Scientist: The surface this binder covers is a helical face of a bacterial plasmid stabilization protein, together with the edge of a neighbouring strand. The binder is a 63-residue minibinder.

The target is: MGAYEVGFGSAAVEKNFAKELSRLDRCALLRIKEAIASLGDEPRPKGKKMKALRPPIRVFAFLAQYRIRVGDYRILYDVDDEHRRVVLLALRRRSEKTYR

The starting design is: QPPPSGGYNLASPRYRRDVRRRFERALREAERRGEAAGEELEERVRSLRIVLLFLEWFAEHAQ

A model of the two together, with the target as the first chain:
Amino acid sequence: MGAYEVGFGSAAVEKNFAKELSRLDRCALLRIKEAIASLGDEPRPKGKKMKALRPPIRVFAFLAQYRIRVGDYRILYDVDDEHRRVVLLALRRRSEKTYR
Amino acid sequence: QPPPSGGYNLASPRYRRDVRRRFERALREAERRGEAAGEELEERVRSLRIVLLFLEWFAEHAQ
Repeated sequence: MGAYEVGFGSAAVEKNFAKELSRLDRCALLRIKEAIASLGDEPRPKGKKMKALRPPIRVFAFLAQYRIRVGDYRILYDVDDEHRRVVLLALRRRSEKTYR
Repeated sequence: QPPPSGGYNLASPRYRRDVRRRFERALREAERRGEAAGEELEERVRSLRIVLLFLEWFAEHAQ
């Protein structure tokens, strides 16, 4: 392996991730899959798509330290260097139509 | 809900197998109920199908 394992943080995360994944078209789903796989190879990618969150964003009992942008979405996650694990916490839409 | 055997590791064959079993069980129950299947059961089938497809794509890509 040499890279980080990638997984959901909990059952609640799995459920919420599934809900957001069900909204994606095939192209967006492929991009999300590729982004997640890339996090396993490099959990803190360089570039403007990645941001360390200050302060971290709370997701259930977790604190998301990072996010990456993938098209219209962002993936919130944490990194457990001790266990070499990327902990996926949320998949959220980056922006929504402005309504007022 | 407790973590599945092997945790929620997206590359884990055990996790993928657990999700497949959960999906098949939910699908059989929905088929058994037919029109009497509730919104919650149908949502669970849909969610598990999506997670399973996602895990299968992830495993294929990670090669």

How do they fit together?

Colleague: Every structure and binding effect here is computed, not measured. A binder loop runs along the target's strand at Val6 to Phe8. The binder's first helix meets target Glu14, and its second lies across the target's helices from Ala18 to Ala37. Each mutant carries swaps in the binder and is compared with the parent, the best design so far.

Scientist: Is it a worse binder after Leu10 to Val and Tyr15 to Arg?

Colleague: Yes, it is predicted to bind far worse, with no reliable bound arrangement. In the parent, Leu10 rests on target Val6, Gly7 and Phe8, while Tyr15 touches target Phe8 and hydrogen bonds to Glu14. Shorter valine and charged arginine may both cover that aromatic ring poorly.

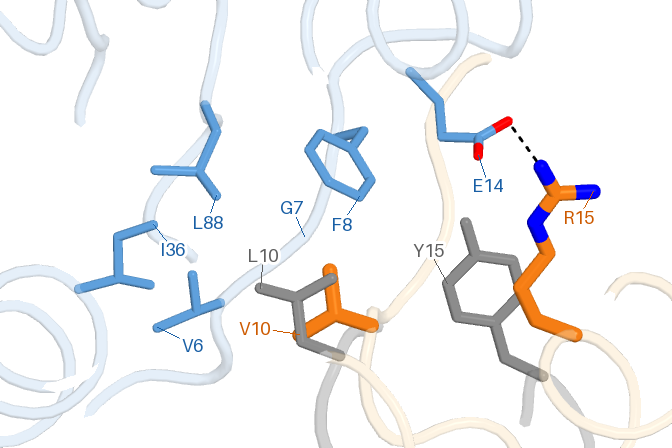
Leu10 to Val and Tyr15 to Arg, with old side chains gray, new ones orange, and target residues including Phe8 and Glu14 blue. These views use one predicted model apiece and draw its polar contacts as dashes; some don't hold up in repeat predictions, and the text doesn't count them.

Scientist: Gain, loss or no change from Tyr15 to Asn with Val51 to Ala?

Colleague: A large predicted loss. Asparagine probably lacks tyrosine's reach, and alanine trims the side chain that meets target Ala18. Either could explain why the binder finds no clear position.

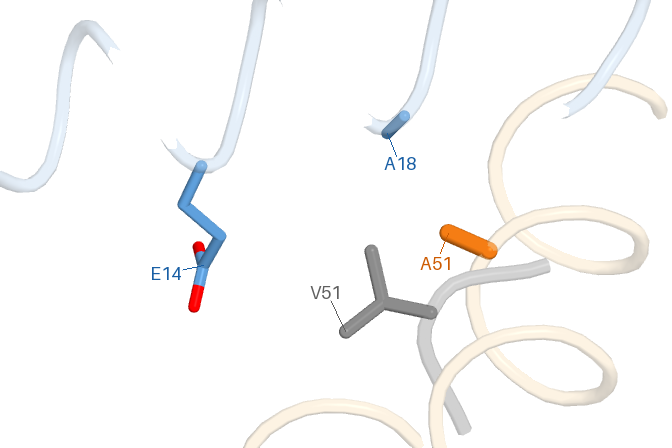
Val51 to Ala, overlaid on the parent's pose near target Glu14 and Ala18.

Scientist: Does Ile50 to Trp with Trp57 to Gln hurt binding?

Colleague: Yes, modelled binding suffers badly, and the placement becomes uncertain. Ile50 fits against target Leu21 and Ser22, where tryptophan may be too bulky. Trp57 covers target Leu29 and Lys33, and glutamine offers them less nonpolar surface.

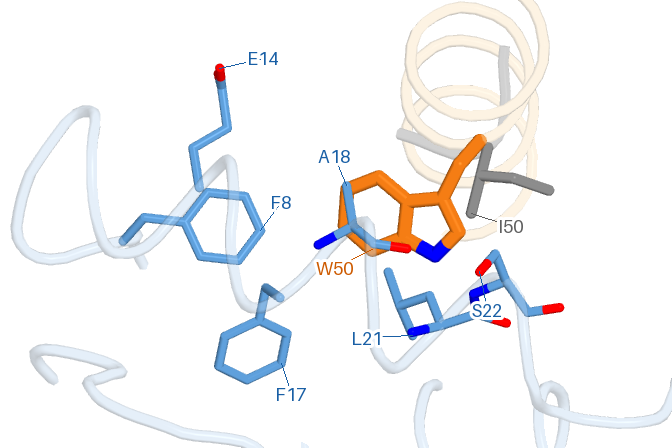
Ile50 to Trp, overlaid on the parent's pose near target Leu21 and Ser22.

Scientist: Should Tyr15 to Ser with Phe54 to Tyr be avoided?

Colleague: Yes, predicted binding drops sharply. Phe54 sits among target Leu21, Leu29, Lys33 and Ile36, a largely oily patch where a hydroxyl could be costly to bury. But losing the binder's Tyr15 ring might be enough by itself.

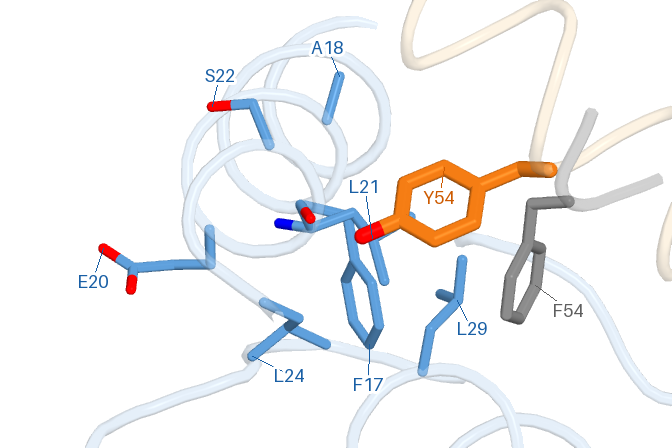
Phe54 to Tyr, overlaid on the parent's pose near target Leu21 and Leu29.

Scientist: Is the binder worse than the parent after Tyr8 to Asp alone?

Colleague: Yes, far worse in the prediction, with no dependable fit. Tyr8 pairs its backbone with target Phe8, lies against that residue, Ser10 and Ala11, and hydrogen bonds to Ala11's backbone. A short, charged aspartate presumably cannot replace the ring's packing.

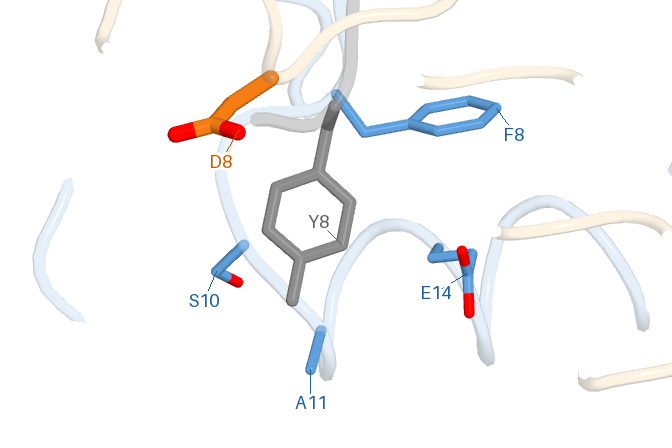
Tyr8 to Asp, overlaid on the parent's pose near target Phe8, Ser10 and Ala11.

Scientist: Gain, loss or no change from Val19 to Lys with Val51 to Tyr?

Colleague: A steep computed loss. Val19 only grazes target Glu14, whereas Val51 sits directly on target Ala18. Tyrosine may crowd that spot, though the lysine cannot be ruled out.

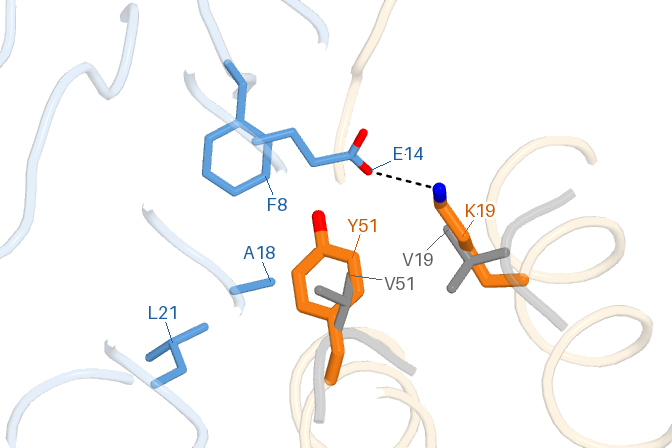
Val51 to Tyr and Val19 to Lys, with target Phe8, Glu14, Ala18 and Leu21.

Scientist: Does Tyr8 to Phe with Ser47 to Ala hurt?

Colleague: No, predicted binding is essentially unchanged, so the parent stays. The binder does shift. Its residue 8 loses its hydrogen bonds and moves onto target Glu5, Val6, Gly7, Arg85 and Val87, and its Asn9 loses a hydrogen bond to Glu5. Possibly compensating, binder Pro2 pairs backbones with target Ala11, and Ala47 settles on target Ala18, which serine hardly reaches.

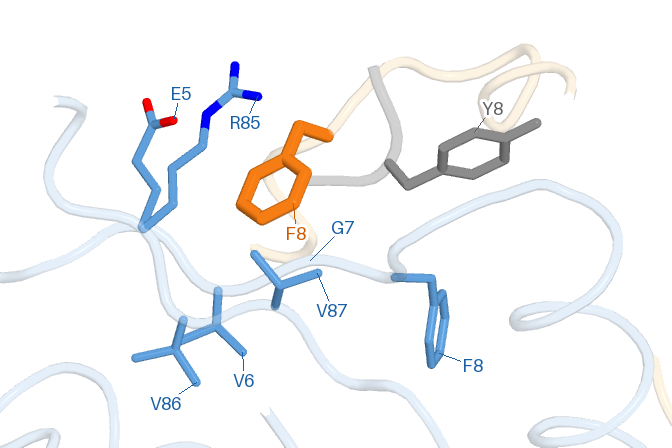
Tyr8 to Phe, with target Glu5, Val6, Gly7, Arg85 and Val87.

Scientist: Should Val19 to Ala with Phe54 to Gly be avoided?

Colleague: Yes, expected binding falls a long way, and no convincing complex emerges. Glycine removes the ring from the patch around target Leu21 and Leu29 and tends to destabilize helices. It seems the likelier cause, though the swaps come together.

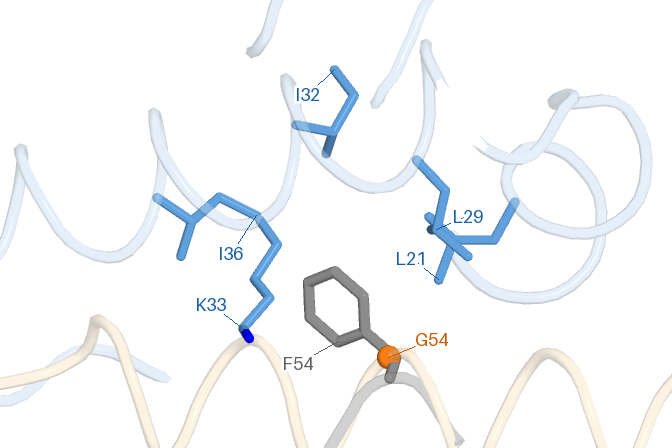
Phe54 to Gly, overlaid on the parent's pose near target Leu21, Leu29 and Ile36.

Scientist: Is it a worse binder after just Leu10 to Asn?

Colleague: Yes, it is predicted to be far worse, with no settled position. Leu10 hydrogen bonds to target Val6 through its backbone, which asparagine could also do. That suggests the nonpolar side chain, lying along the target's strand, holds the loop in place.

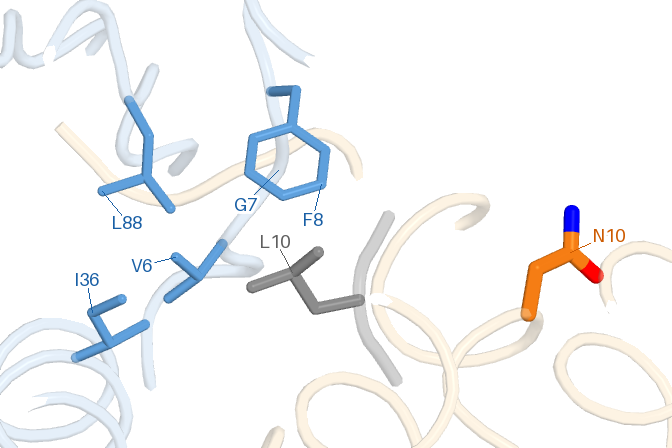
Leu10 to Asn, overlaid on the parent's pose near target Val6, Gly7 and Phe8.

Scientist: Gain, loss or no change from Val51 to Asn with Phe54 to Met?

Colleague: A large modelled loss. Asparagine would press a polar amide against target Ala18, while flexible methionine replaces a rigid ring beside target Leu21. Either might loosen the second helix's fit.

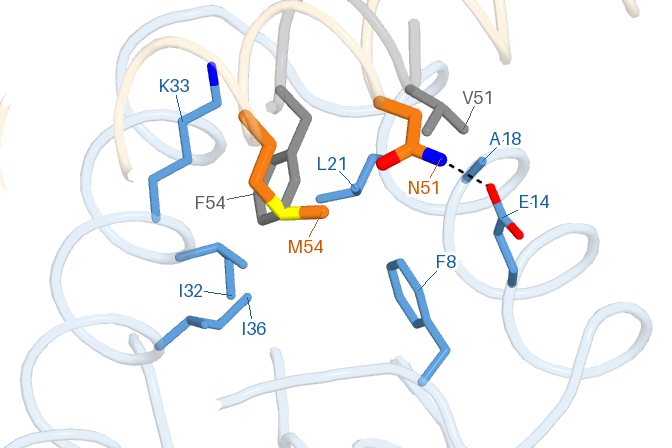
Phe54 to Met and Val51 to Asn, with target Ala18, Leu21 and Ile36.

Scientist: Does Val19 to Arg with Trp57 to Phe hurt binding?

Colleague: Yes, severely, by prediction. Phenylalanine keeps a ring for target Leu29 and Lys33, and arginine could in principle pair with target Glu14, so the contacts don't explain this one.

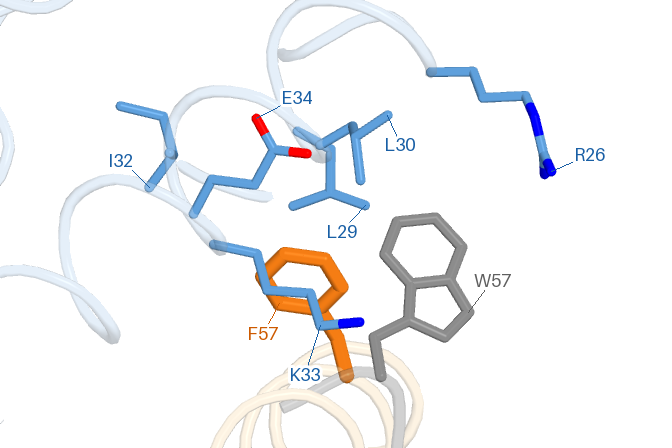
Trp57 to Phe, overlaid on the parent's pose near target Leu29 and Lys33.

Scientist: Should Tyr15 to Asn with Trp57 to Met be avoided?

Colleague: Yes, computed binding drops greatly. This mutant again gives up the tyrosine that engages target Phe8 and Glu14, so it says little about methionine at binder position 57.

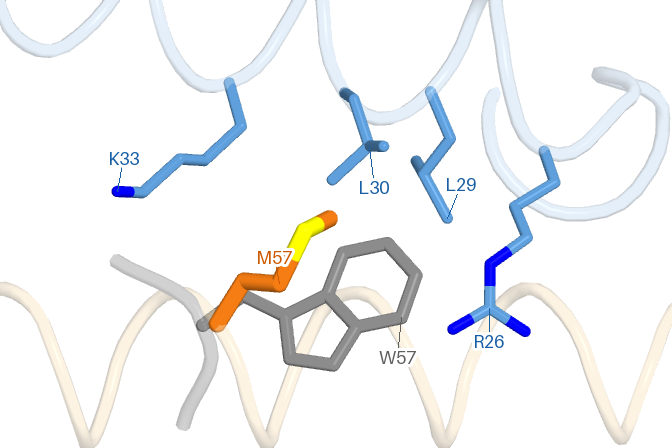
Trp57 to Met, with target Arg26, Leu29, Leu30 and Lys33.

Scientist: Is the binder worse after Tyr8 to Gln and Tyr15 to Arg?

Colleague: Yes, it is expected to bind far worse. Both tyrosines contact target Phe8, and two flexible polar chains probably cannot stand in for their rings. The starting design remains the parent.

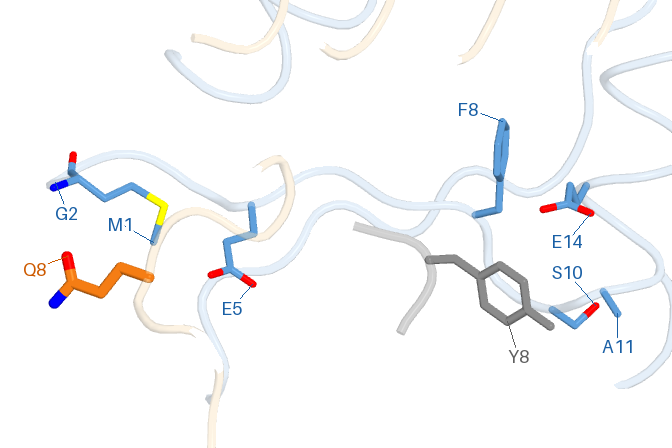
Tyr8 to Gln, overlaid on the parent's pose near target Phe8, Ser10 and Ala11.

Scientist: Gain, loss or no change from Trp57 to Leu?

Colleague: A predicted gain, and this mutant becomes the parent. Tryptophan touches target Leu29 and Lys33, whereas leucine meets Leu29 and Leu30. Nesting among leucines plausibly gives a better hydrophobic fit, even though binder Asn9 loses its hydrogen bond to target Glu5.

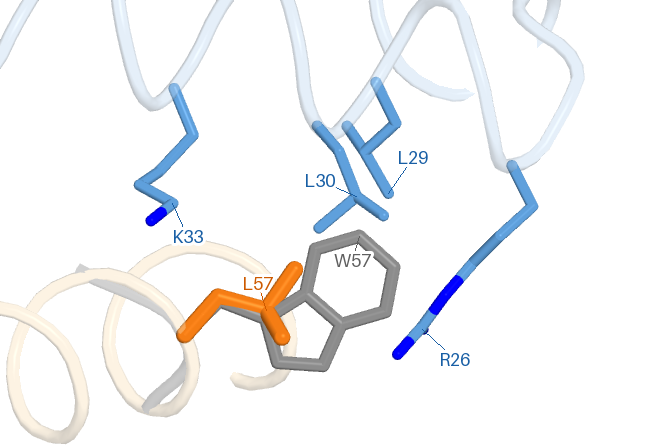
Trp57 to Leu, with target Arg26, Leu29, Leu30 and Lys33.

Scientist: Does Phe58 to Tyr hurt?

Colleague: No, modelled binding is about the same, and Phe58 stays. Tyrosine keeps target Lys33 and Ala37 but loses Ile36, while binder Leu10 picks up target Gly7. The hydroxyl seems tolerated without adding anything.

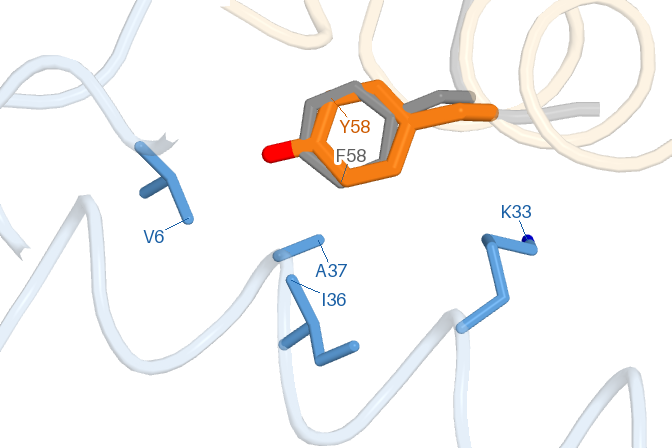
Phe58 to Tyr, with target Lys33, Ile36 and Ala37.

Scientist: Should Ile50 to Ala with Phe54 to Ile be avoided?

Colleague: No, the pair boosts predicted binding, and both carry forward. Ala50 keeps target Leu21 and Ser22 but releases Ala18. Ile54 keeps target Leu21, Leu29 and Lys33 but releases Ile32 and Ile36. Meanwhile binder Glu43, Ser47 and Leu53 gain contact with target Lys19, Ala18 and Leu29 respectively, although binder Leu57 leaves Leu29. Smaller side chains may let the helix seat more evenly, but neither swap can take sole credit.

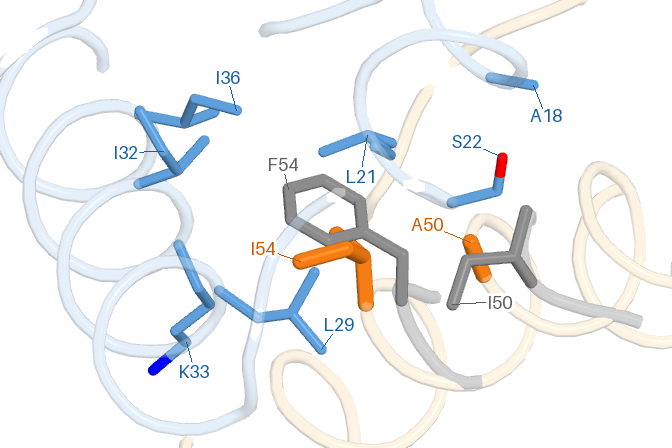
Phe54 to Ile and Ile50 to Ala, with target Leu21, Ser22, Leu29 and Lys33.

Scientist: Is it worse than this parent after Leu53 to Lys and Ile54 to Val?

Colleague: No, it is predicted to bind about the same, and neither swap is kept. Lys53 still touches target Leu29, perhaps through its hydrocarbon stem. Val54 holds target Leu21 and Leu29 while losing Lys33.

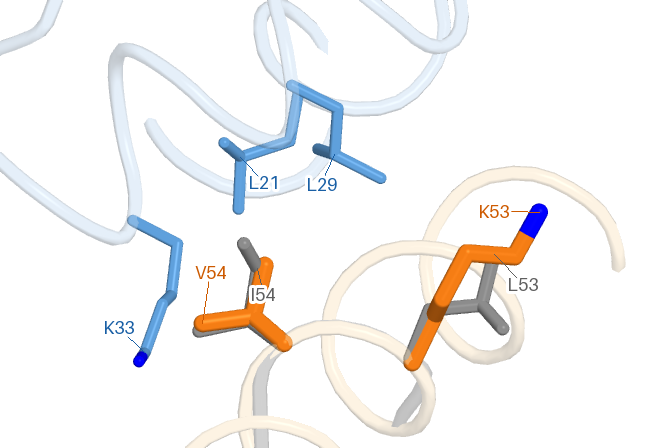
Ile54 to Val and Leu53 to Lys, with target Leu21, Leu29 and Lys33.

Scientist: Gain, loss or no change from Arg22 to Glu with Glu43 to Ala?

Colleague: A computed loss, so the parent stands. Arg22 forms a salt bridge with target Glu14, as Glu43 does with target Lys19, and neither replacement keeps a lasting contact. Charge pairing appears useful, though the two effects can't be separated.

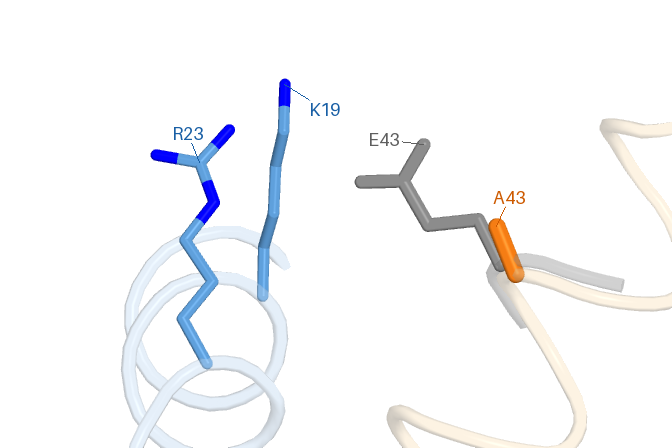
Glu43 to Ala, with target Lys19 and Arg23.

Scientist: Does Val51 to Leu with Ile54 to Leu hurt binding?

Colleague: No, it is predicted to help, and both are kept. Leu51 reaches beyond target Ala18 to Phe8 and Glu14, while Leu54 retains isoleucine's partners. Binder Leu10 adds target Ile36 and Leu88, and binder Leu57 regains target Leu29. The longer reach at 51 may fill a gap, and leucine's preference for helices could help at either position.

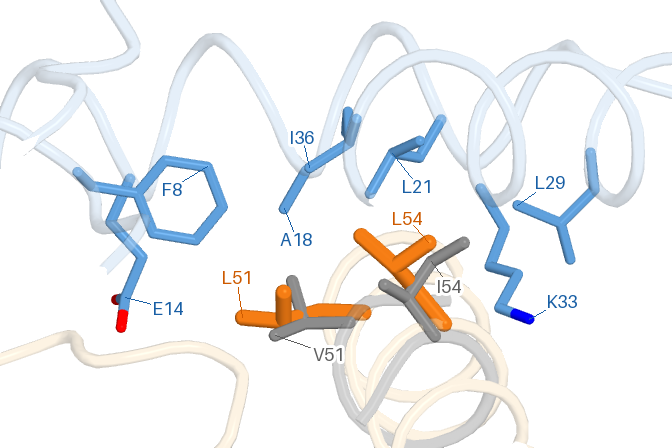
Ile54 to Leu and Val51 to Leu, with target Phe8, Glu14, Ala18, Leu21 and Leu29.

Scientist: Which design is best overall?

Colleague: That mutant, which differs from the start by Ile50 to Ala, Val51 to Leu, Phe54 to Leu and Trp57 to Leu. It is predicted to bind far better than the start, with a confidently modelled interface.

Its sequence is: QPPPSGGYNLASPRYRRDVRRRFERALREAERRGEAAGEELEERVRSLRALLLLLELFAEHAQ

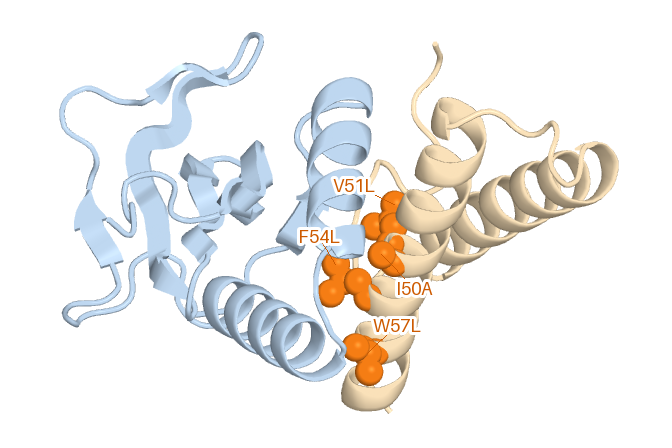
The whole final complex, with the target pale blue, the binder pale orange and side chains that differ from the start as orange spheres.

Scientist: So what does this target want from a binder?

Colleague: Along the target's strand, the predictions favor backbone pairing, supported by an aromatic ring at binder position 8 and leucine at 10. They favor keeping binder Tyr15 against target Phe8 and Glu14, although it only ever changes alongside another residue. They also favor opposite charges, with binder Arg22 facing target Glu14 and binder Glu43 facing target Lys19.

On the target's helical face, they favor moderately sized nonpolar side chains: alanine at binder position 50 combined with leucines at 51, 54 and 57, followed by phenylalanine or tyrosine at 58. They argue most directly against short polar residues at 8 and 10. On the weaker evidence of paired swaps, they also discourage large rings at 50 and 51, alanine or asparagine at 51, and glycine, tyrosine or methionine at 54.